Mutating a nanobody against a VRR-NUC domain protein

An aspartate midway along an acid-rich helix was the distinctive residue of this site, meeting several nanobody side chains from the outset. It belonged to the VRR-NUC domain-containing protein of Phascolarctobacterium faecium. All structures and binding changes here came from a computer model assessing predicted interfaces, and none was measured.

Target sequence: MERTEKDVERYLCKRVKELGGKAYKFVSPGNAGVPDRVIIIPVQTDLGIGLTYFAEVKKPGELPRPLQKVVMRQMAHKGANVFTVATYEDVDDACEDMKKDRRDIEVAVRYAEKRGVL

Starting nanobody: QVQLQESGGGLVQAGGSLRLSCAASERLDDLSAVGWFRQAPGREREFLAQIRILKNRKYYAESVKDRTTISRDNAKNTVYLEMNNLNADDTGIYFCAAKDFAIFRSRNRFDYWGQGTQVTVSS

Computed backbone of the complex, before any changes:
Amino acid sequence: MERTEKDVERYLCKRVKELGGKAYKFVSPGNAGVPDRVIIIPVQTDLGIGLTYFAEVKKPGELPRPLQKVVMRQMAHKGANVFTVATYEDVDDACEDMKKDRRDIEVAVRYAEKRGVL
Amino acid sequence: QVQLQESGGGLVQAGGSLRLSCAASERLDDLSAVGWFRQAPGREREFLAQIRILKNRKYYAESVKDRTTISRDNAKNTVYLEMNNLNADDTGIYFCAAKDFAIFRSRNRFDYWGQGTQVTVSS
């Protein structure tokens, strides 16, 4: 019983919702190779800051196509948060990374508030 | 294809330290992560550490995190593993592995593997 790409996608959407975020279908007309999903994760600060991620979803055993890899590398080099998931384990690890990113920002903002910079 | 070459293995005295090097055939900034694994005799390969290159984010296996450091030198296209206070259980073959930018988040999903370098810890 092999998991499908749809199974992995549903699991990703479920886990993102559990973090208080949302995963939307992402399409960039004229720009082949962009990831399938854009994910928004809220960050609890007074600054109205959130985190944005781009996720490519594959079924287990598949890799992103060569064009997808090139595009994702370019996006990452420009500062975008990009990743690929193909299993429930990949999704769980991605969510742990997103939780860590959120904590890091919240800590940084509190430090800045303590110093009176914000 | 990314080629990975480990070096720095050999015989180490118990209580001593090791420093392994992993030289990559392309720029580290073109990789999403580089990690280290080991395989002790009669055991399955185990994750030790990885570094996510662009974010410089480091992950360590709980069993070794208090005595292990992963680092990198971009000018040399090299990632290092340092481990202190070695014991006999640290004997095994140490592997470098790398991920493409199509980043799978699982610690077990690495695209490229080195041939490994033997580390033997004597009493």
């Amino acid at each position: 019983m092999e998991r499908t790409e749809k199974d992995v996608e549903r699991y990703l959407c479920k886990r993102v919702k559990e973090l208080g975020g949302k995963a939307y279908k992402f399409v960039s007309p004229g720009n082949a190779g962009v990831p399938d999903r854009v994910i928004i994760i809220p960050v609890q600060t007074d600054l109205g800051i959130g985190l944005t991620y781009f996720a490519e979803v594959k079924k287990p055993g598949e890799l992103p196509r060569p064009l997808q890899k090139v595009v994702m590398r370019q996006m990452a080099h420009k500062g975008a948060n990009v990743f690929t998931v193909a299993t429930y384990e990949d999704v769980d690890d991605a969510c742990e990374d997103m939780k860590k990113d959120r904590r890091d920002i919240e800590v940084a903002v509190r430090y800045a508030e303590k110093r009176g910079v914000l | 294809q990314v080629q990975l070459q480990e070096s720095g293995g050999g015989l180490v005295q118990a209580g001593g330290s090791l420093r392994l090097s992993c030289a990559a055939s392309e720029r580290l900034d073109d990789l999403s992560a580089v990690g280290w694994f080991r395989q002790a005799p009669g055991r399955e390969r185990e994750f030790l550490a990885q570094i996510r290159i662009l974010k410089n984010r480091k992950y360590y296996a709980e069993s070794v995190k208090d005595r292990t450091t992963i680092s990198r030198d971009n000018a040399k296209n090299t990632v290092y593993l340092e481990m202190n206070n070695l014991n006999a259980d640290d004997t095994g073959i140490y592997f470098c592995a790398a991920k493409d930018f199509a980043i799978f988040r699982s610690r077990n999903r690495f695209d490229y593997w080195g041939q490994g370098t033997q580390v033997t810890v004597s009493s």

That aspartate was D97. Its helix also carried E89, D90, D93, E96, D101 and D104, while strand residues V82 to T84 and a second helix spanning K69 to H77 offered other contacts. Numbering runs sequentially along each chain, not by an antibody scheme. All mutations were in the nanobody, and "the parent" means the best design up to that point.

1. F104→H was predicted to leave binding about unchanged. This CDR3 phenylalanine had packed against target L63, T84, A86 and D90, whereas the more polar histidine only grazed the patch. Binder I103 picked up L63, perhaps compensating. The starting design remained the parent.

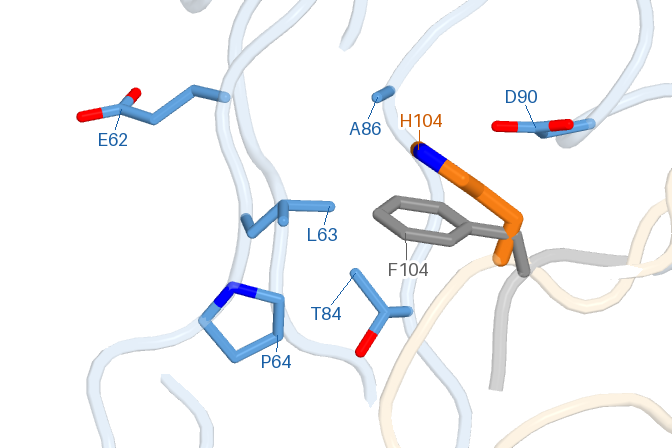
F104→H near target L63, T84, A86 and D90, with the old side chain gray, the new one orange and target residues blue. Each close-up shows one of several predicted models, with close polar atoms joined by dashes; the discussion ignores those that don't recur across predictions.

2. D29→S + K99→I was expected to enhance affinity. CDR1 position 29 lost its backbone hydrogen bond to target H77, and CDR3 position 99 had no lasting target contact before or after. Binder F101 gained target V82, but other packing disappeared, so the contacts did not explain the gain. Both mutations were carried forward.

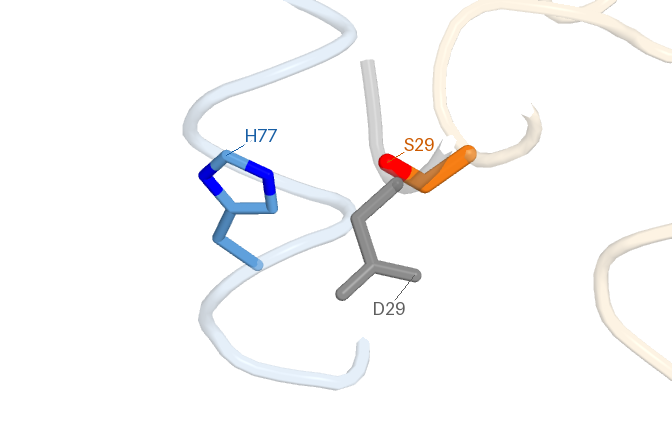
D29→S beside target H77.

3. R57→N + F101→D was predicted to destabilize the complex severely, and it was dropped. In CDR2, R57 had formed salt bridges with target D101 and D104, while in CDR3, F101 had rested on target M72, R73 and V82. The variant could not be placed reliably. Removing a positive charge and adding a negative one probably suited this acidic site poorly.

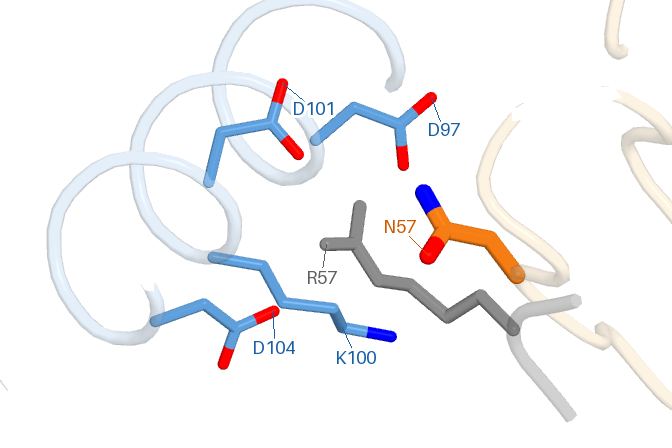
R57→N with target D97, K100, D101 and D104.

4. With A102→P + S106→L, binding was predicted to get a large boost. Proline kept the backbone hydrogen bond to target T84 and traded packing on V82 for P64 and M72. Serine had only brushed target D90, but leucine lay against D93 and E96, with its backbone bonded to D93. Binder R107 and N108 also gained target E96 and E89, respectively. A stiffer, better-seated CDR3 was a plausible explanation, though neither mutation could be credited alone. This became the parent.

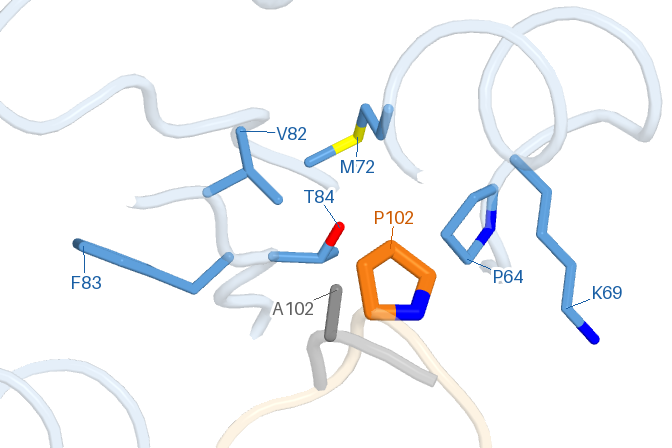
A102→P among target P64, K69, M72, V82, F83 and T84.

5. F104→H + R109→S was expected to reduce affinity sharply. Histidine retained the contacts that phenylalanine now made with target T84, D93, A94 and D97, and added F83. Serine lost all of arginine's salt bridges to target E89, D90 and D93. That made position 109 the likelier culprit, although histidine had never been tried alone in these surroundings. The parent stayed.

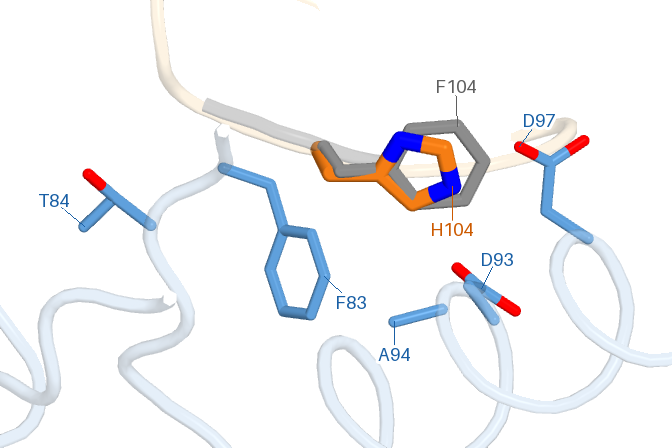
F104→H next to target F83, T84, D93, A94 and D97.

6. S29→R + R109→K was predicted to diminish binding and was not kept. The new CDR1 arginine merely skimmed target R73 and H77. Lysine preserved the charge at 109 but paired only with target E89, suggesting that arginine's broad guanidinium group was better at spanning the acid cluster.

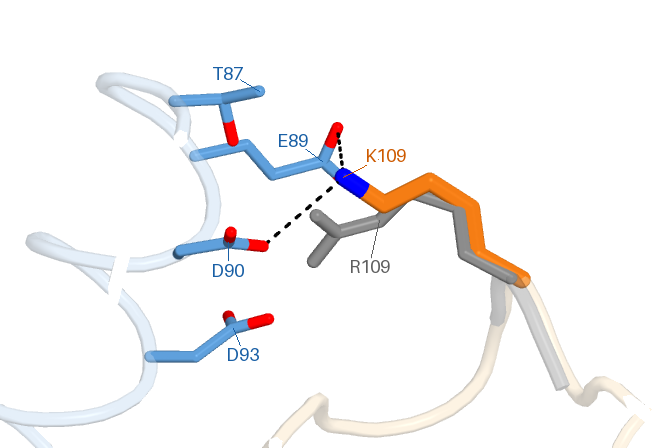
R109→K facing target T87, E89, D90 and D93.

7. For Y59→V + R107→N, the prediction was a strongly destabilized complex. The CDR2 tyrosine had hydrogen-bonded to target D97 and leaned on K100, while valine, shorter and without a hydroxyl, scarcely reached K100. Asparagine gave up R107's salt bridge to target E96. Either loss could have mattered, and both mutations were discarded.

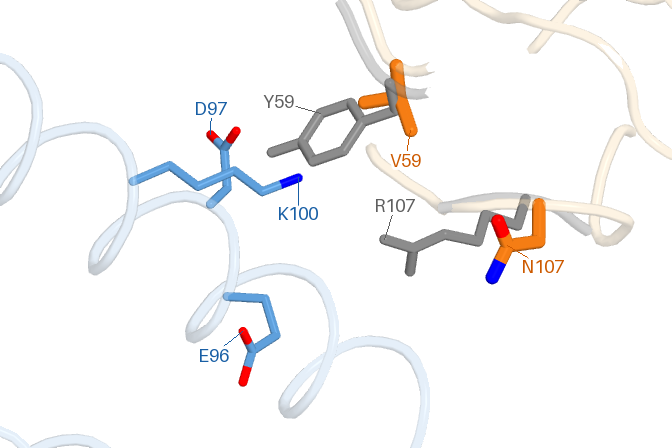
Y59→V + R107→N with target E96, D97 and K100.

8. F104→I was predicted to stabilize the complex. Isoleucine kept the packing on target D93, A94 and D97 and added F83, although the backbone bond to T84 disappeared. Binder L54 also settled against target A76 and H77. A compact, branched hydrophobe apparently fitted between strand and helix better than an aromatic ring, and this design became the parent.

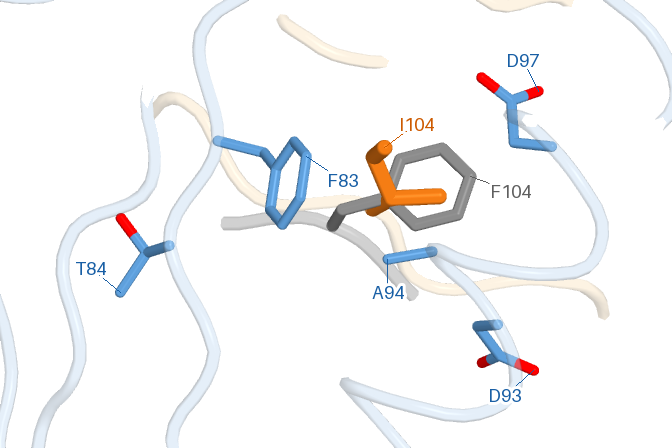
F104→I amid target F83, T84, D93, A94 and D97.

9. R105→K + R109→S was expected to reduce affinity greatly. Lysine lost R105's salt bridge to target D90 and made only glancing contact with D93, while serine again held nothing steadily. Together they stripped CDR3 of its ion pairs with E89, D90 and D93, the probable cause. The parent was unchanged.

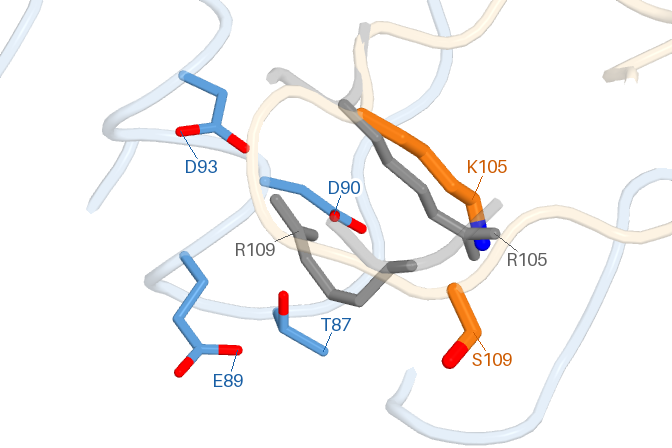
R105→K + R109→S near target T87, E89, D90 and D93.

10. Binding was predicted to diminish steeply with R52→N + I104→M. Asparagine lost the CDR2 arginine's packing and salt bridge with target D97. Methionine still touched target F83, A94 and D97, exchanging D93 for Y53. The missing charge looked the more likely problem, but the two effects could not be separated. Neither mutation was retained.

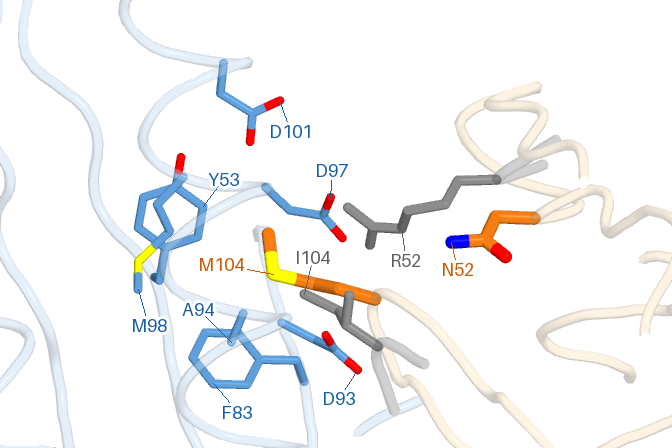
R52→N + I104→M with target Y53, F83, D93, A94, D97 and D101.

11. P102→I was predicted to destabilize the complex, so proline stayed. Isoleucine still packed on target M72 but kept only part of the backbone hydrogen bonding to T84. Binder L54 and K55 also lost contacts. Proline's ring may have held the loop in a shape that hydrophobic bulk alone could not.

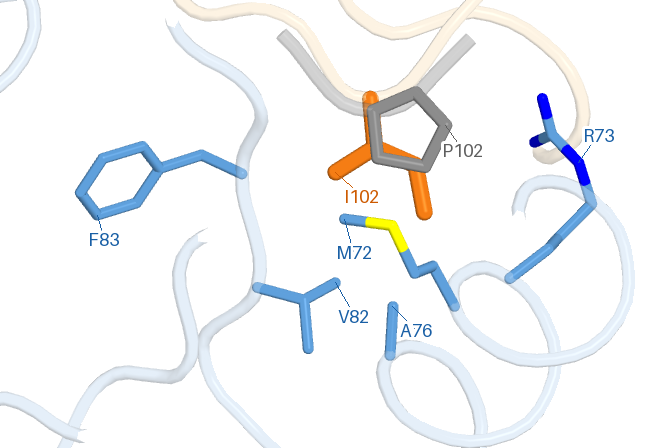
P102→I beside target M72, R73, A76, V82 and F83.

12. N108→W + R109→V was expected to reduce affinity drastically and was set aside. N108 had hydrogen-bonded to target E89, and R109 had paired with E89, D90 and D93. No dependable binding geometry emerged for the variant. Two hydrophobic side chains were presumably poor partners for those carboxylates.

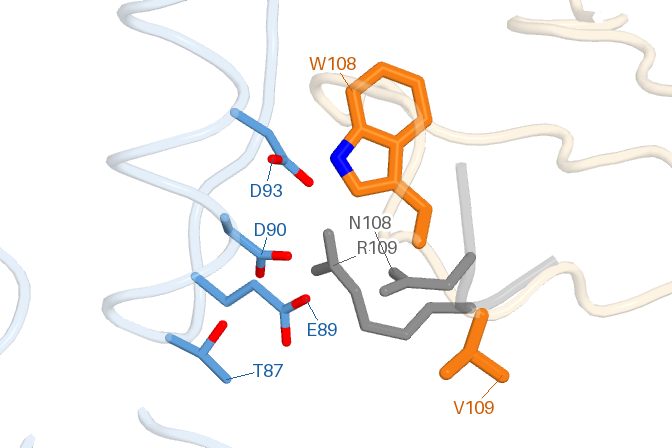
N108→W + R109→V, laid onto the parent's pose, near target T87, E89, D90 and D93.

13. D100→L + L106→R was predicted to diminish binding heavily. Binder position 100, in CDR3, lost its backbone hydrogen bond to target R73. Arginine at 106 kept target D93 but left E96 for a salt bridge with D97, which binder R57 lost. The two arginines may have competed for one acid. The parent was retained.

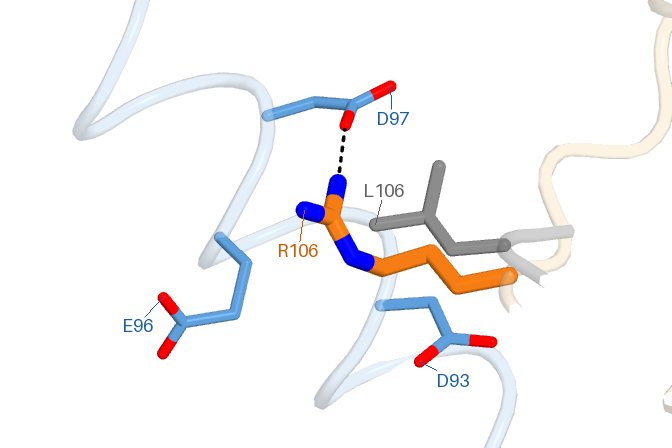
L106→R alongside target D93, E96 and D97.

14. Affinity was expected to be reduced by R57→Y + L106→H. Tyrosine still reached target D97, D101 and D104, but packing and neutral hydrogen bonds replaced the salt bridges. Histidine contacted target E89, D90 and D93 while leaving E96. These polar contacts apparently did not make up for the lost charge and leucine packing, and neither mutation was adopted.

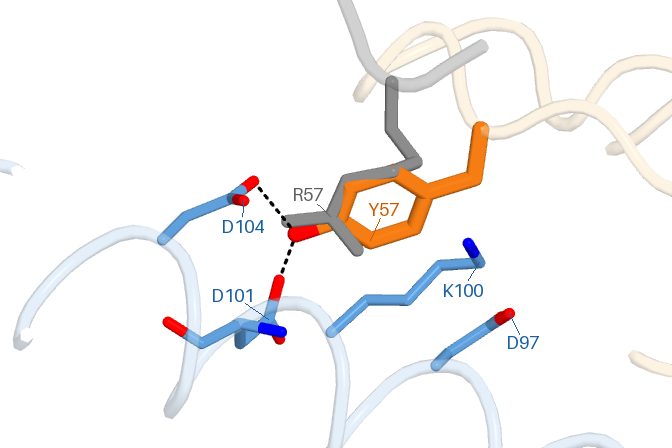
R57→Y against target D97, K100, D101 and D104.

15. L106→G was predicted to destabilize the complex substantially. The backbone bond to target D93 survived, but the packing on D93 and E96 vanished with the side chain. Leucine probably contributed by covering the nonpolar stems of those acids, and glycine may also have loosened the loop. Leucine stayed.

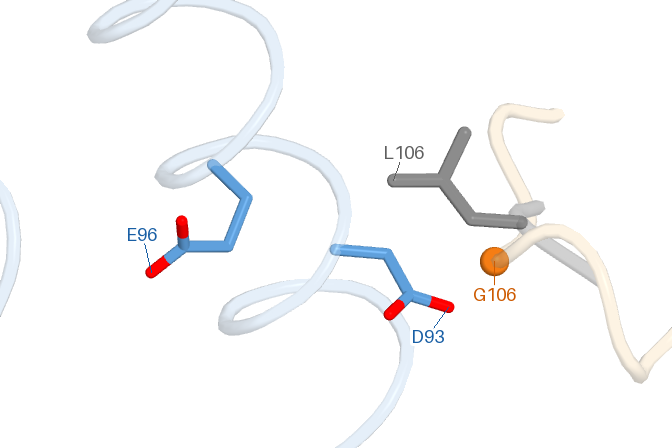
L106→G by target D93 and E96.

16. L106→F was predicted to diminish binding by a wide margin and was not kept. Phenylalanine preserved both the backbone bond and the packing at target D93 but missed E96, and binder R107 lost its salt bridge there. Hydrophobicity alone therefore seemed insufficient without leucine's shape.

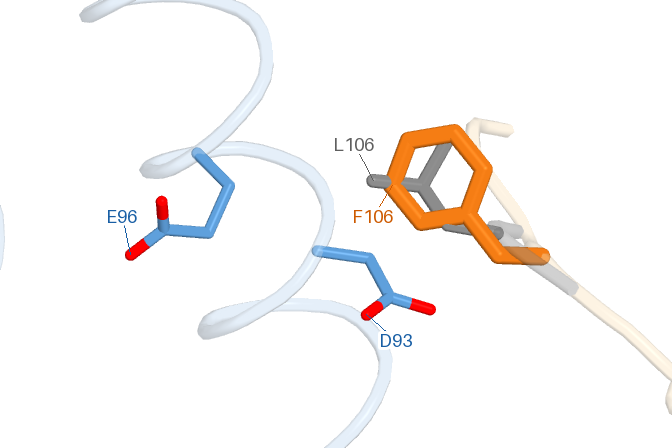
L106→F over target D93 and E96.

The best overall was design 8, carrying D29→S + K99→I + A102→P + F104→I + S106→L. Its interface was modelled confidently, and it was expected to enhance affinity greatly over the start.

Final nanobody: QVQLQESGGGLVQAGGSLRLSCAASERLSDLSAVGWFRQAPGREREFLAQIRILKNRKYYAESVKDRTTISRDNAKNTVYLEMNNLNADDTGIYFCAAIDFPIIRLRNRFDYWGQGTQVTVSS

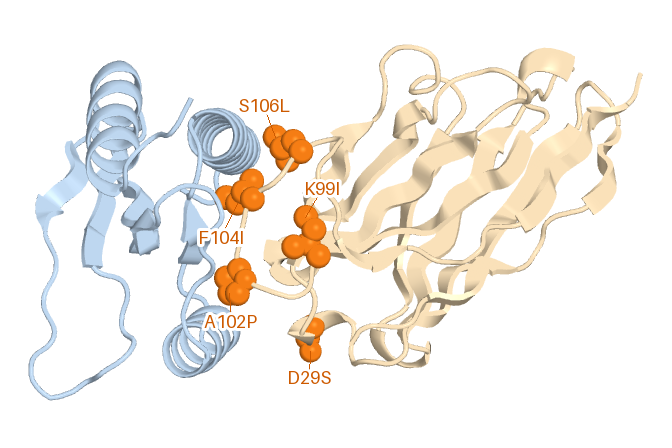
The final complex, with the target pale blue, the nanobody pale orange and side chains that differ from the start as orange spheres.

Overall, the predictions favored arginines along the target's acidic helix: binder R52 at D97, R57 at D97, D101 and D104, R105 at D90, R107 at E96, and R109 at E89, D90 and D93. Binder Y59 and N108 added hydrogen bonds. Every design that replaced one of these arginines, even with lysine, fared worse, though each also carried a second mutation.

The firmest evidence concerned shape in CDR3. The predictions preferred proline at 102 against target M72 and T84, isoleucine at 104 against F83 and A94, and leucine at 106 across D93 and E96. They argued against stripping positive charge from the acid-facing positions, freeing the backbone at 102, putting glycine at 106, or using phenylalanine at 104 or 106 where a branched aliphatic side chain fitted.